# Reading a nanobody interface on a cupin protein

The target was a cupin type-2 domain-containing protein from Actinomycetes.

Target sequence: MTESVVRVTLLEQSLPDTAVGTVQVRRITLQPDVAGGPHHHNGPVFGSIESGSVFFQVDGGSPTILRAGDVFYEPADTLIDRFDATSEGVTFLGYFLVGPDQAPELTPGPPVVELLPHTEGP

Starting nanobody: EVQLLESGGGEVQPGGSLRLSCAASGFTVSTYSMSWYRQAPGKQREWVSTIYTAGRTLYAESVKGRFTISRDNAKNTLYLQMSSLRAEDTAVYYCAAMPPFDGGWFPDLYWGQGTLVTVKP

In silico complex, binder last:
């Protein structure tokens, strides 16, 4: 039996009591194996995975893999440990919520040092 | 051309205080997100503190309550006031400027050349 309208709640997230004046939406693609790396944002970010998959970890919590159809939340001012494309790459929509007349801001974590296997030097 | 010039590093006793400065040119310091990073010998560079364009500040847990980031728009200068310094704070400290978010996922940061802070054992 098929309903003409089907509704499924994918995410319900309470936010701090703060003014939102601008929502910026971006479609972002990370190529296969590209690491977004540790970072944090000046406002909440919501997102939806359109294709591919991404390693995702927030504030030292449990790591997971997000795939097409999954939604996610990045709290403001909180370390996002990983947002790293798998070998499939990832394309997602990011919804950046900021105060009036503000733009989304992103601060990278520590610079990613390319780690080569110790015994495989040039 | 964007340039960042750090100063104020030096040698200090444990428990001491030091103020780092970062003179900015080529942009107005209040229009970019400004950050301090540090790199201890043999370690990866780590984030220390950020002041967002709207003035809100954020700190790494390891420095929260001891360090204060600020800016002086008239002097176009970013500051890091450090107090209660510990041996673990010994590092080269870097000023960084994040251009307005209007491009890719990871816009390039502008970096200073760093200033050395040594806290005696």
């Amino acid at each position: 039996m098929t309903e003409s309208v089907v509704r499924v709640t994918l995410l319900e997230q309470s936010l701090p009591d703060t003014a939102v004046g601008t929502v910026q939406v971006r479609r972002i693609t990370l190529q296969p194996d590209v690491a977004g790396g540790p970072h944090h944002h000046n406002g909440p970010v919501f997102g939806s995975i359109e294709s591919g998959s991404v390693f995702f970890q927030v504030d030292g919590g449990s790591p997971t893999i997000l795939r097409a159809g999954d939604v996610f939340y990045e709290p403001a001012d909180t370390l996002i440990d990983r947002f790293d494309a798998t070998s499939e790459g990832v394309t997602f929509l990011g919804y950046f919520l900021v105060g009036p007349d503000q733009a989304p801001e992103l601060t990278p974590g520590p610079p990613v040092v390319e780690l080569l296997p110790h015994t495989e030097g040039p | 051309e964007v340039q960042l010039l750090e100063s104020g590093g030096g040698e200090v006793q444990p428990g001491g205080s030091l103020r780092l400065s970062c003179a900015a040119s080529g942009f107005t310091v209040s229009t970019y997100s400004m950050s301090w990073y540090r790199q201890a010998p043999g370690k990866q560079r780590e984030w220390v503190s950020t002041i967002y364009t709207a003035g809100r500040t954020l700190y790494a847990e390891s420095v929260k309550g001891r360090f204060t980031i600020s800016r002086d728009n008239a002097k176009n200068t970013l500051y890091l006031q450090m107090s209660s310094l510990r041996a673990e704070d010994t590092a080269v400290y870097y000023c960084a400027a994040m251009p307005p978010f209007d491009g890719g996922w990871f816009p390039d940061l502008y970096w200073g050349q760093g200033t050395l802070v040594t806290v005696k054992p």

The site combined target strand residues, including Arg26, Ile28, His40 and Leu106 to Pro108, with loops bearing Asn42, Asp77 and Glu105. The nanobody's CDR2 loop made many of the polar contacts, while CDR3 lay against mostly nonpolar groups. Numbering is sequential along each chain and follows no antibody scheme.

All structures and outcomes here were computed, and none was checked by experiment. Each nanobody mutant was built on and compared with the reference, meaning the best design so far.

## 1. Y52Q

In the starting nanobody, CDR2's Tyr52 hydrogen-bonded to the target's Asp77 and His41 backbone and rested against Asn42 and Glu105. With glutamine there, the mutant was inferior by the score. It could not be placed reliably on the target, suggesting that a flexible amide was a poor stand-in for the ring.

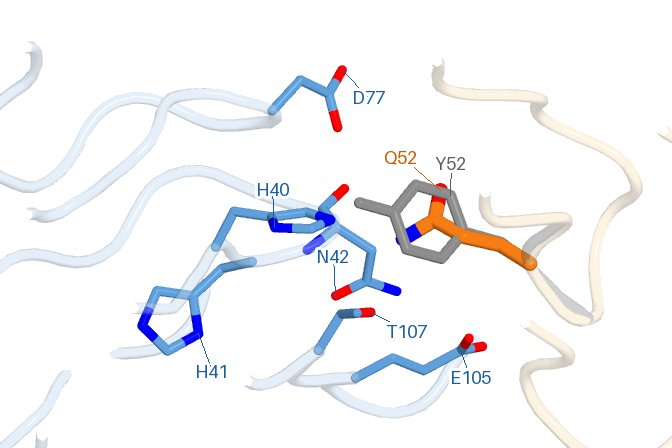
Y52Q, with the old side chain in gray, the new one in orange and target residues, including His41, Asn42 and Asp77, in blue. These views use one predicted model apiece and draw its polar contacts as dashes; the text counts only contacts that most of the models share.

## 2. T53S and F106I

Binder Thr53 held target Glu105 through backbone and side-chain hydrogen bonds, while binder Phe106 met target Gly36 and Leu106. Changing them to serine and isoleucine proved inferior by the score. No dependable pose emerged. Both side chains shrank, so either could have cost packing.

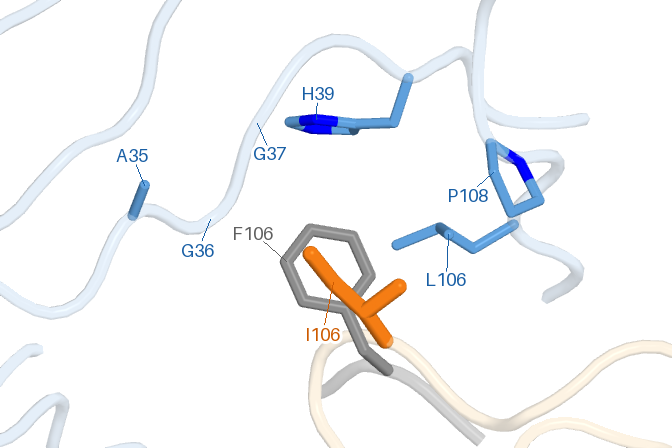
F106I beside target Gly36, His39 and Leu106.

## 3. D102E

Asp102 in CDR3, which only grazed target Arg26, was lengthened to glutamate. The score was essentially unchanged, and the reference stayed. Glutamate grazed the same arginine, so an extra methylene apparently mattered little when the charge was kept.

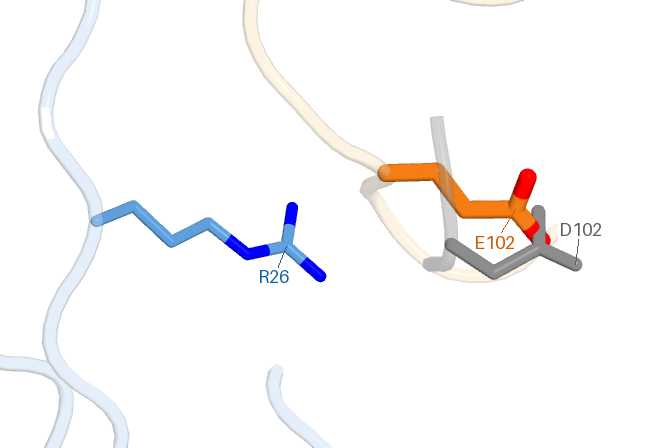
D102E beside target Arg26.

## 4. Y52M and T53R

Methionine and arginine replaced binder Tyr52 and Thr53, the hydrogen-bond partners of target Asp77 and Glu105 respectively. By the score, this pair was inferior. Its placement was uncertain. Arginine might seem suited to these acids, but any attraction may have been outweighed by losing the ring or threonine's compact fit.

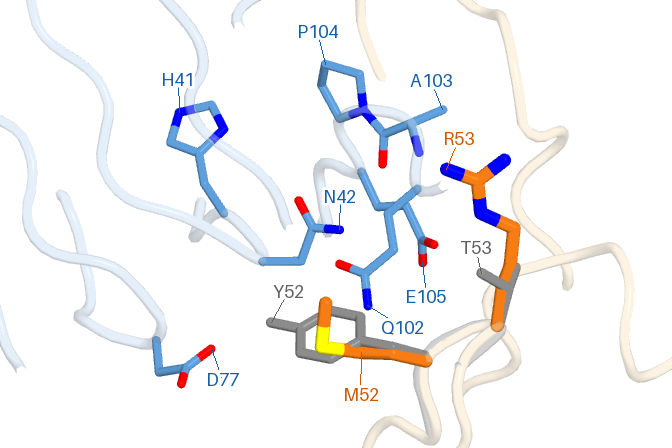
Y52M and T53R near target Asn42, Asp77 and Glu105.

## 5. W105Y and L109P

In CDR3, tyrosine replaced Trp105, which touched target Ile28, Leu30, Gly36, His39 and Phe92, and proline replaced Leu109, which touched target Pro108. The mutant was far superior by the score and became the reference, carrying both substitutions forward.

Tyr105 touched only target Ile28, and Pro109 kept the contact with target Pro108. Elsewhere, binder Met98 reached target Leu106, and binder Phe106 reached target Leu30. The smaller ring may have let its neighbours settle, or proline may have stiffened the loop; their effects were not separated.

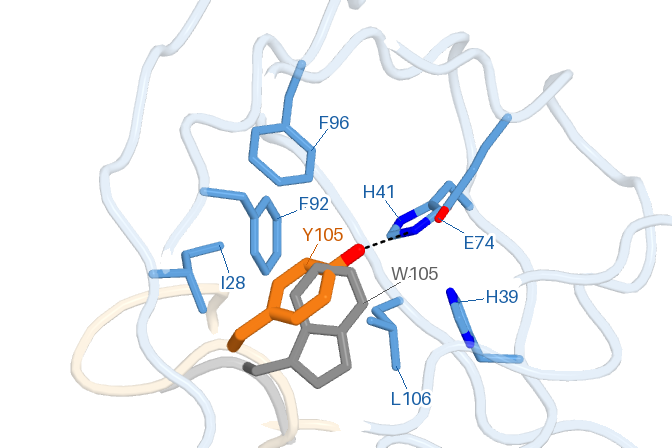
W105Y among target Ile28, His39 and Phe92.

## 6. S33N and G103Y

Ser33 in CDR1, which sat against target Glu105, became asparagine, and Gly103 in CDR3, which skimmed target Arg26, became tyrosine. The result was far inferior to the new reference by the score. No convincing complex was predicted, perhaps because added bulk crowded one position or both.

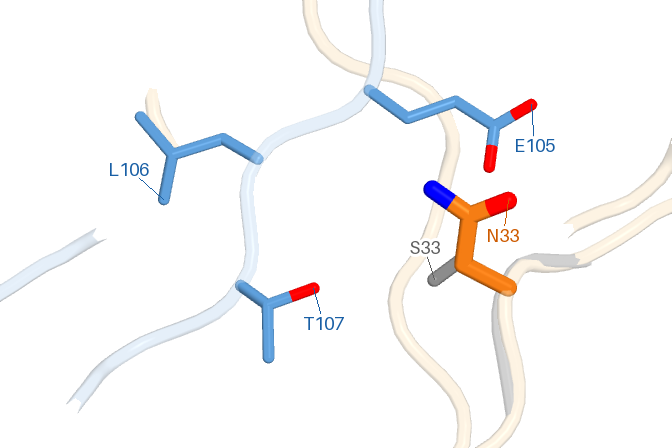
S33N near target Glu105, Leu106 and Thr107.

## 7. Y52R

Arginine replaced binder Tyr52, which in this reference touched target Asn42 and Glu105 and hydrogen-bonded to Asp77. The score rated it far inferior. The nanobody had no well-defined pose, suggesting that a complementary charge could not replace a flat aromatic surface.

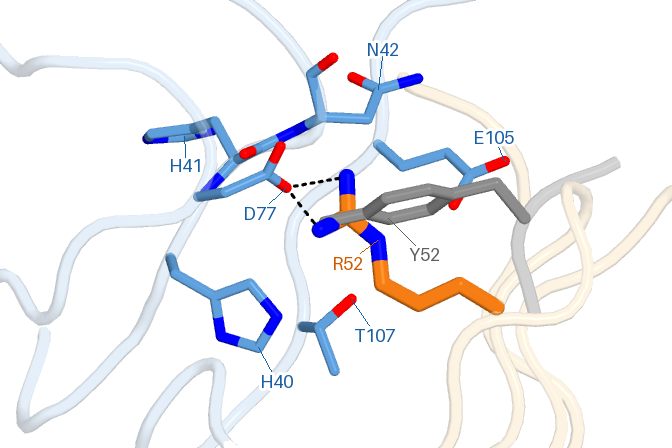
Y52R with target Asn42, Asp77 and Glu105.

## 8. S33D and G103Y

Aspartate replaced binder Ser33 against target Glu105, and tyrosine again replaced binder Gly103 near target Arg26. This combination was far inferior by the score and could not be positioned with confidence. Repulsion between the two acids was plausible, though losing the flexible glycine could also have been responsible.

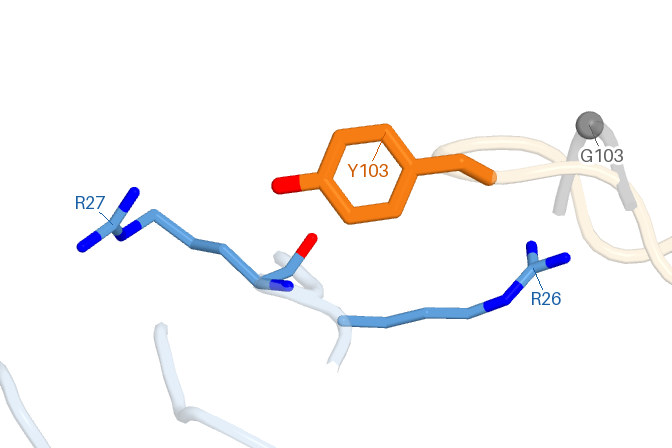
G103Y near target Arg26 and Arg27.

## 9. T53N and M98L

Binder Thr53, hydrogen-bonded to target Glu105, became asparagine, while binder Met98, lying on target Leu106 and Pro108, became leucine. By the score, the mutant came out far inferior. Its pose was unresolved. Each substitution kept the general polarity but altered the branching, so shape may have mattered at either site.

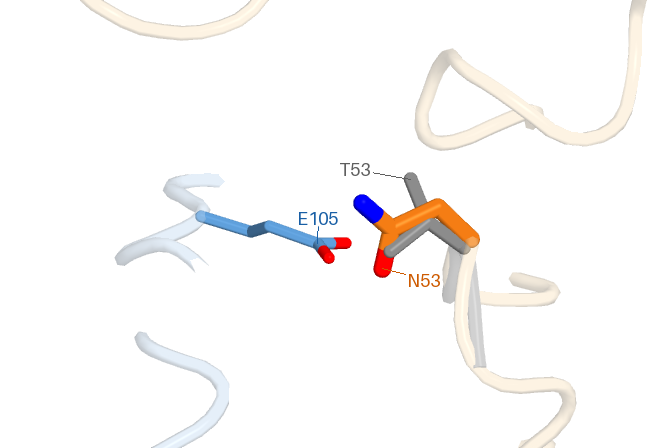
T53N beside target Glu105.

## 10. S33R and T50I

Arginine took the place of binder Ser33, next to target Glu105, and isoleucine that of binder Thr50, which brushed target His40 and Thr107. The pair was far inferior by the score. No trustworthy pose showed a salt bridge to Glu105, and there may have been too little room for the larger residues.

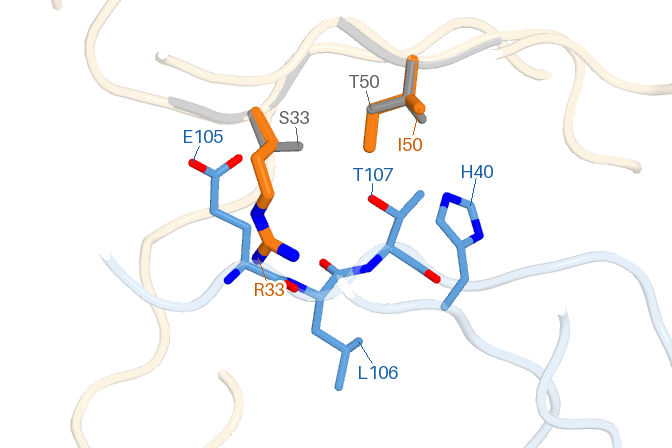
S33R and T50I near target His40, Glu105 and Thr107.

## 11. S33H and Y52A

Binder Ser33 and Tyr52, both in contact with target Glu105, became histidine and alanine. The score marked this mutant as far inferior.

The nanobody shifted, leaving His33 just brushing target Leu106 and Thr107, and Ala52 without a steady partner. Binder Trp47 moved from target His40 to Pro38, Pro108 and Pro110. Hydrogen bonds were lost from binder Tyr37 to target Pro108 and from the binder's Thr53 backbone to target Glu105. One or both original residues probably helped align the whole interface.

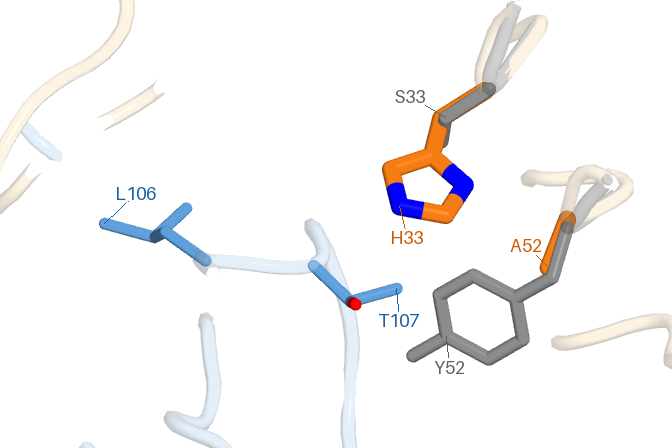
Y52A and S33H with target Leu106 and Thr107.

## 12. D102Q

Binder Asp102, at the fringe of target Arg26, became neutral glutamine. This was inferior by the score. The contact remained marginal and did not explain the drop. Since glutamate had been tolerated, a negative charge near the arginine may have helped at a distance.

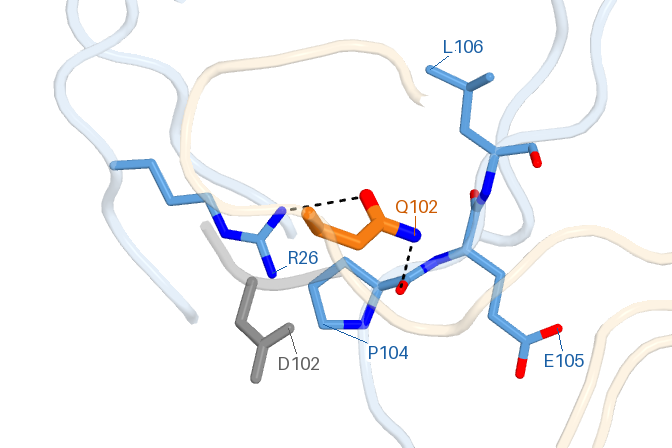
D102Q near target Arg26, Pro104 and Glu105.

## 13. S33P and F101M

Proline replaced binder Ser33 beside target Glu105. Methionine replaced binder Phe101, which lay against target Arg26, Phe96 and Pro104 and hydrogen-bonded to Arg26 through its own backbone. Together they were far inferior by the score, with no reliable pose. Proline may have distorted CDR1, or methionine may have filled the ring's space poorly.

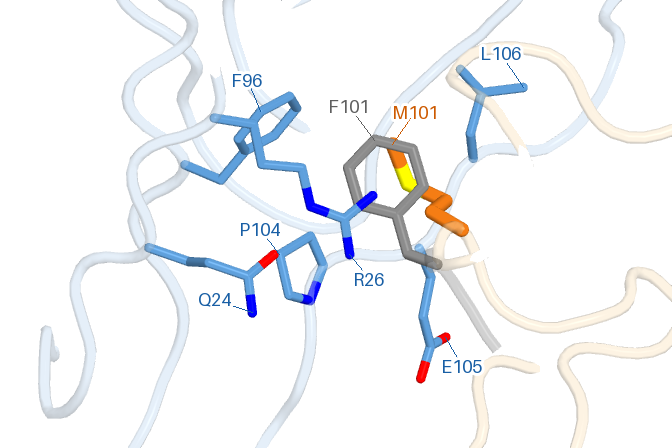
F101M among target Arg26, Phe96 and Pro104.

## 14. S33A and F106P

Binder Ser33, adjoining target Glu105, became alanine, and binder Phe106, touching target Leu30, Gly36, His39 and Leu106, became proline. A far inferior score followed, and the arrangement of the complex was uncertain. Proline could have disrupted CDR3's packing and shape, although the missing serine hydroxyl could not be ruled out.

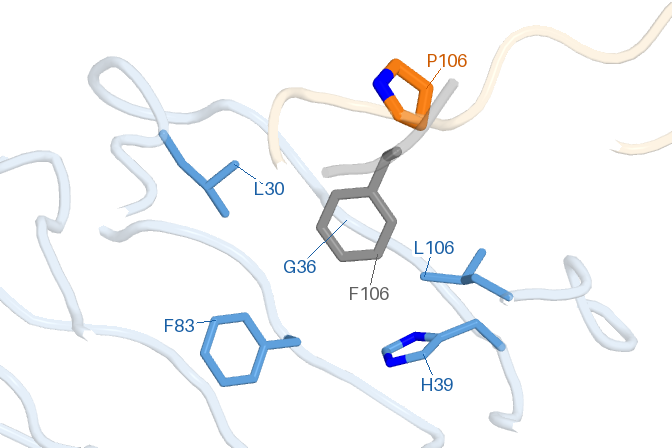
F106P near target Leu30, Gly36, His39 and Leu106.

## 15. G103W

Binder Gly103, only lightly in contact with target Arg26, became tryptophan. The mutant was inferior by the score. The new ring found no consistent target partner, so it probably cost the loop glycine's backbone freedom and gave nothing back.

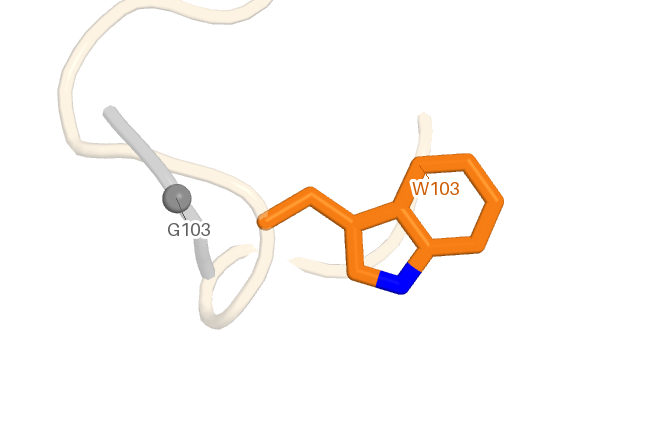
G103W, with no target residue near enough to be drawn.

## 16. S33T and Y52Q

Threonine replaced binder Ser33 at target Glu105, and glutamine replaced binder Tyr52 at target Asn42, Asp77 and Glu105. By the score, the result was far inferior, and no clear pose was found. Y52Q alone had hurt the starting design, making the missing ring a likely contributor.

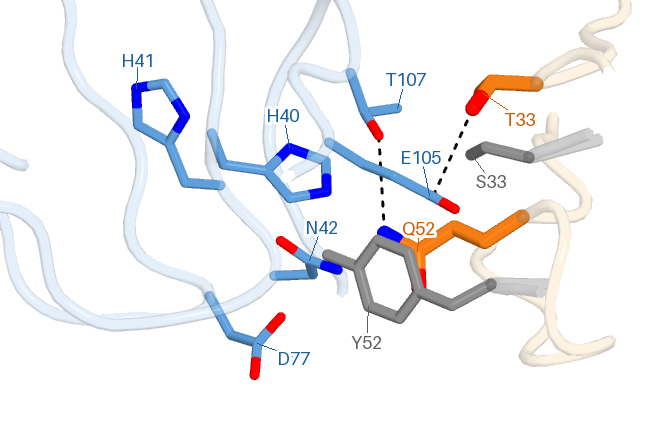
Y52Q and S33T with target Asn42, Asp77 and Glu105.

## 17. Y52W

Tryptophan replaced binder Tyr52, which leaned on target Asn42 and Glu105 and hydrogen-bonded to Asp77. This mutant was superior by the score and became the reference.

Trp52 kept those interactions and also lay against target His40, His41, Leu106 and Thr107. Binder Trp47 gained target Pro110, while binder Ala54 lost target Gln102 and binder Phe106 lost target Leu30 and His39. The indole probably suited this spot because it broadened the aromatic surface while still donating a hydrogen bond.

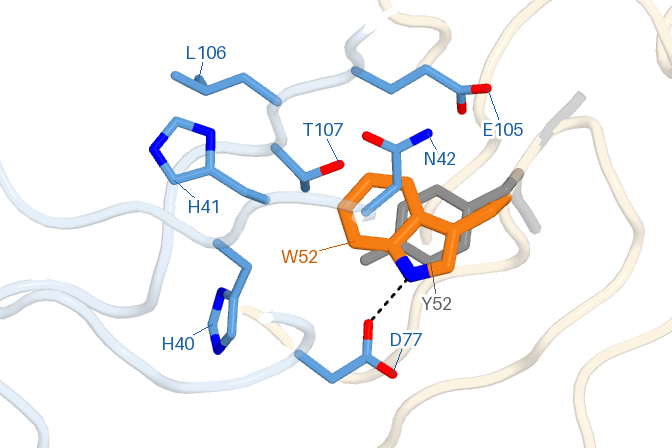
Y52W among target His40, His41, Asp77, Leu106 and Thr107.

## What this target wants

Mutant 17 was the best overall, combining Y52W, W105Y and L109P. It was far superior to the start by the score, and its interface was predicted with confidence.

Final nanobody: EVQLLESGGGEVQPGGSLRLSCAASGFTVSTYSMSWYRQAPGKQREWVSTIWTAGRTLYAESVKGRFTISRDNAKNTLYLQMSSLRAEDTAVYYCAAMPPFDGGYFPDPYWGQGTLVTVKP

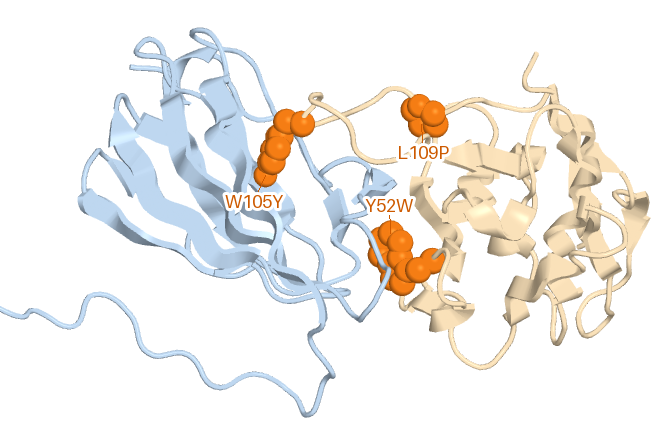
The final complex, with the target pale blue, the binder pale orange and the side chains changed from the start as orange spheres.

In CDR2, the predictions favored a large aromatic hydrogen-bond donor at position 52, facing target Asp77, with Thr53 retained against target Glu105. Untested binder residues supported this patch: Arg56 formed a salt bridge with target Asp77, Trp47 and Leu58 covered target His40, and Tyr37 hydrogen-bonded to the target's Pro108 backbone.

In CDR3, they favored Tyr105, on target Ile28 and Leu30, paired with binder Pro109. The best design also kept Met98 on target Pro108, Phe101 on target Arg26, Phe96 and Pro104, and Phe106 on target Gly36, although these hydrophobic residues were never changed alone.

The predictions argued against removing the binder's ring at 52, neutralizing the acid at 102 or putting a bulky ring at 103. Keeping binder Ser33 also looked prudent: every mutant that altered it was far inferior, though each carried a second substitution.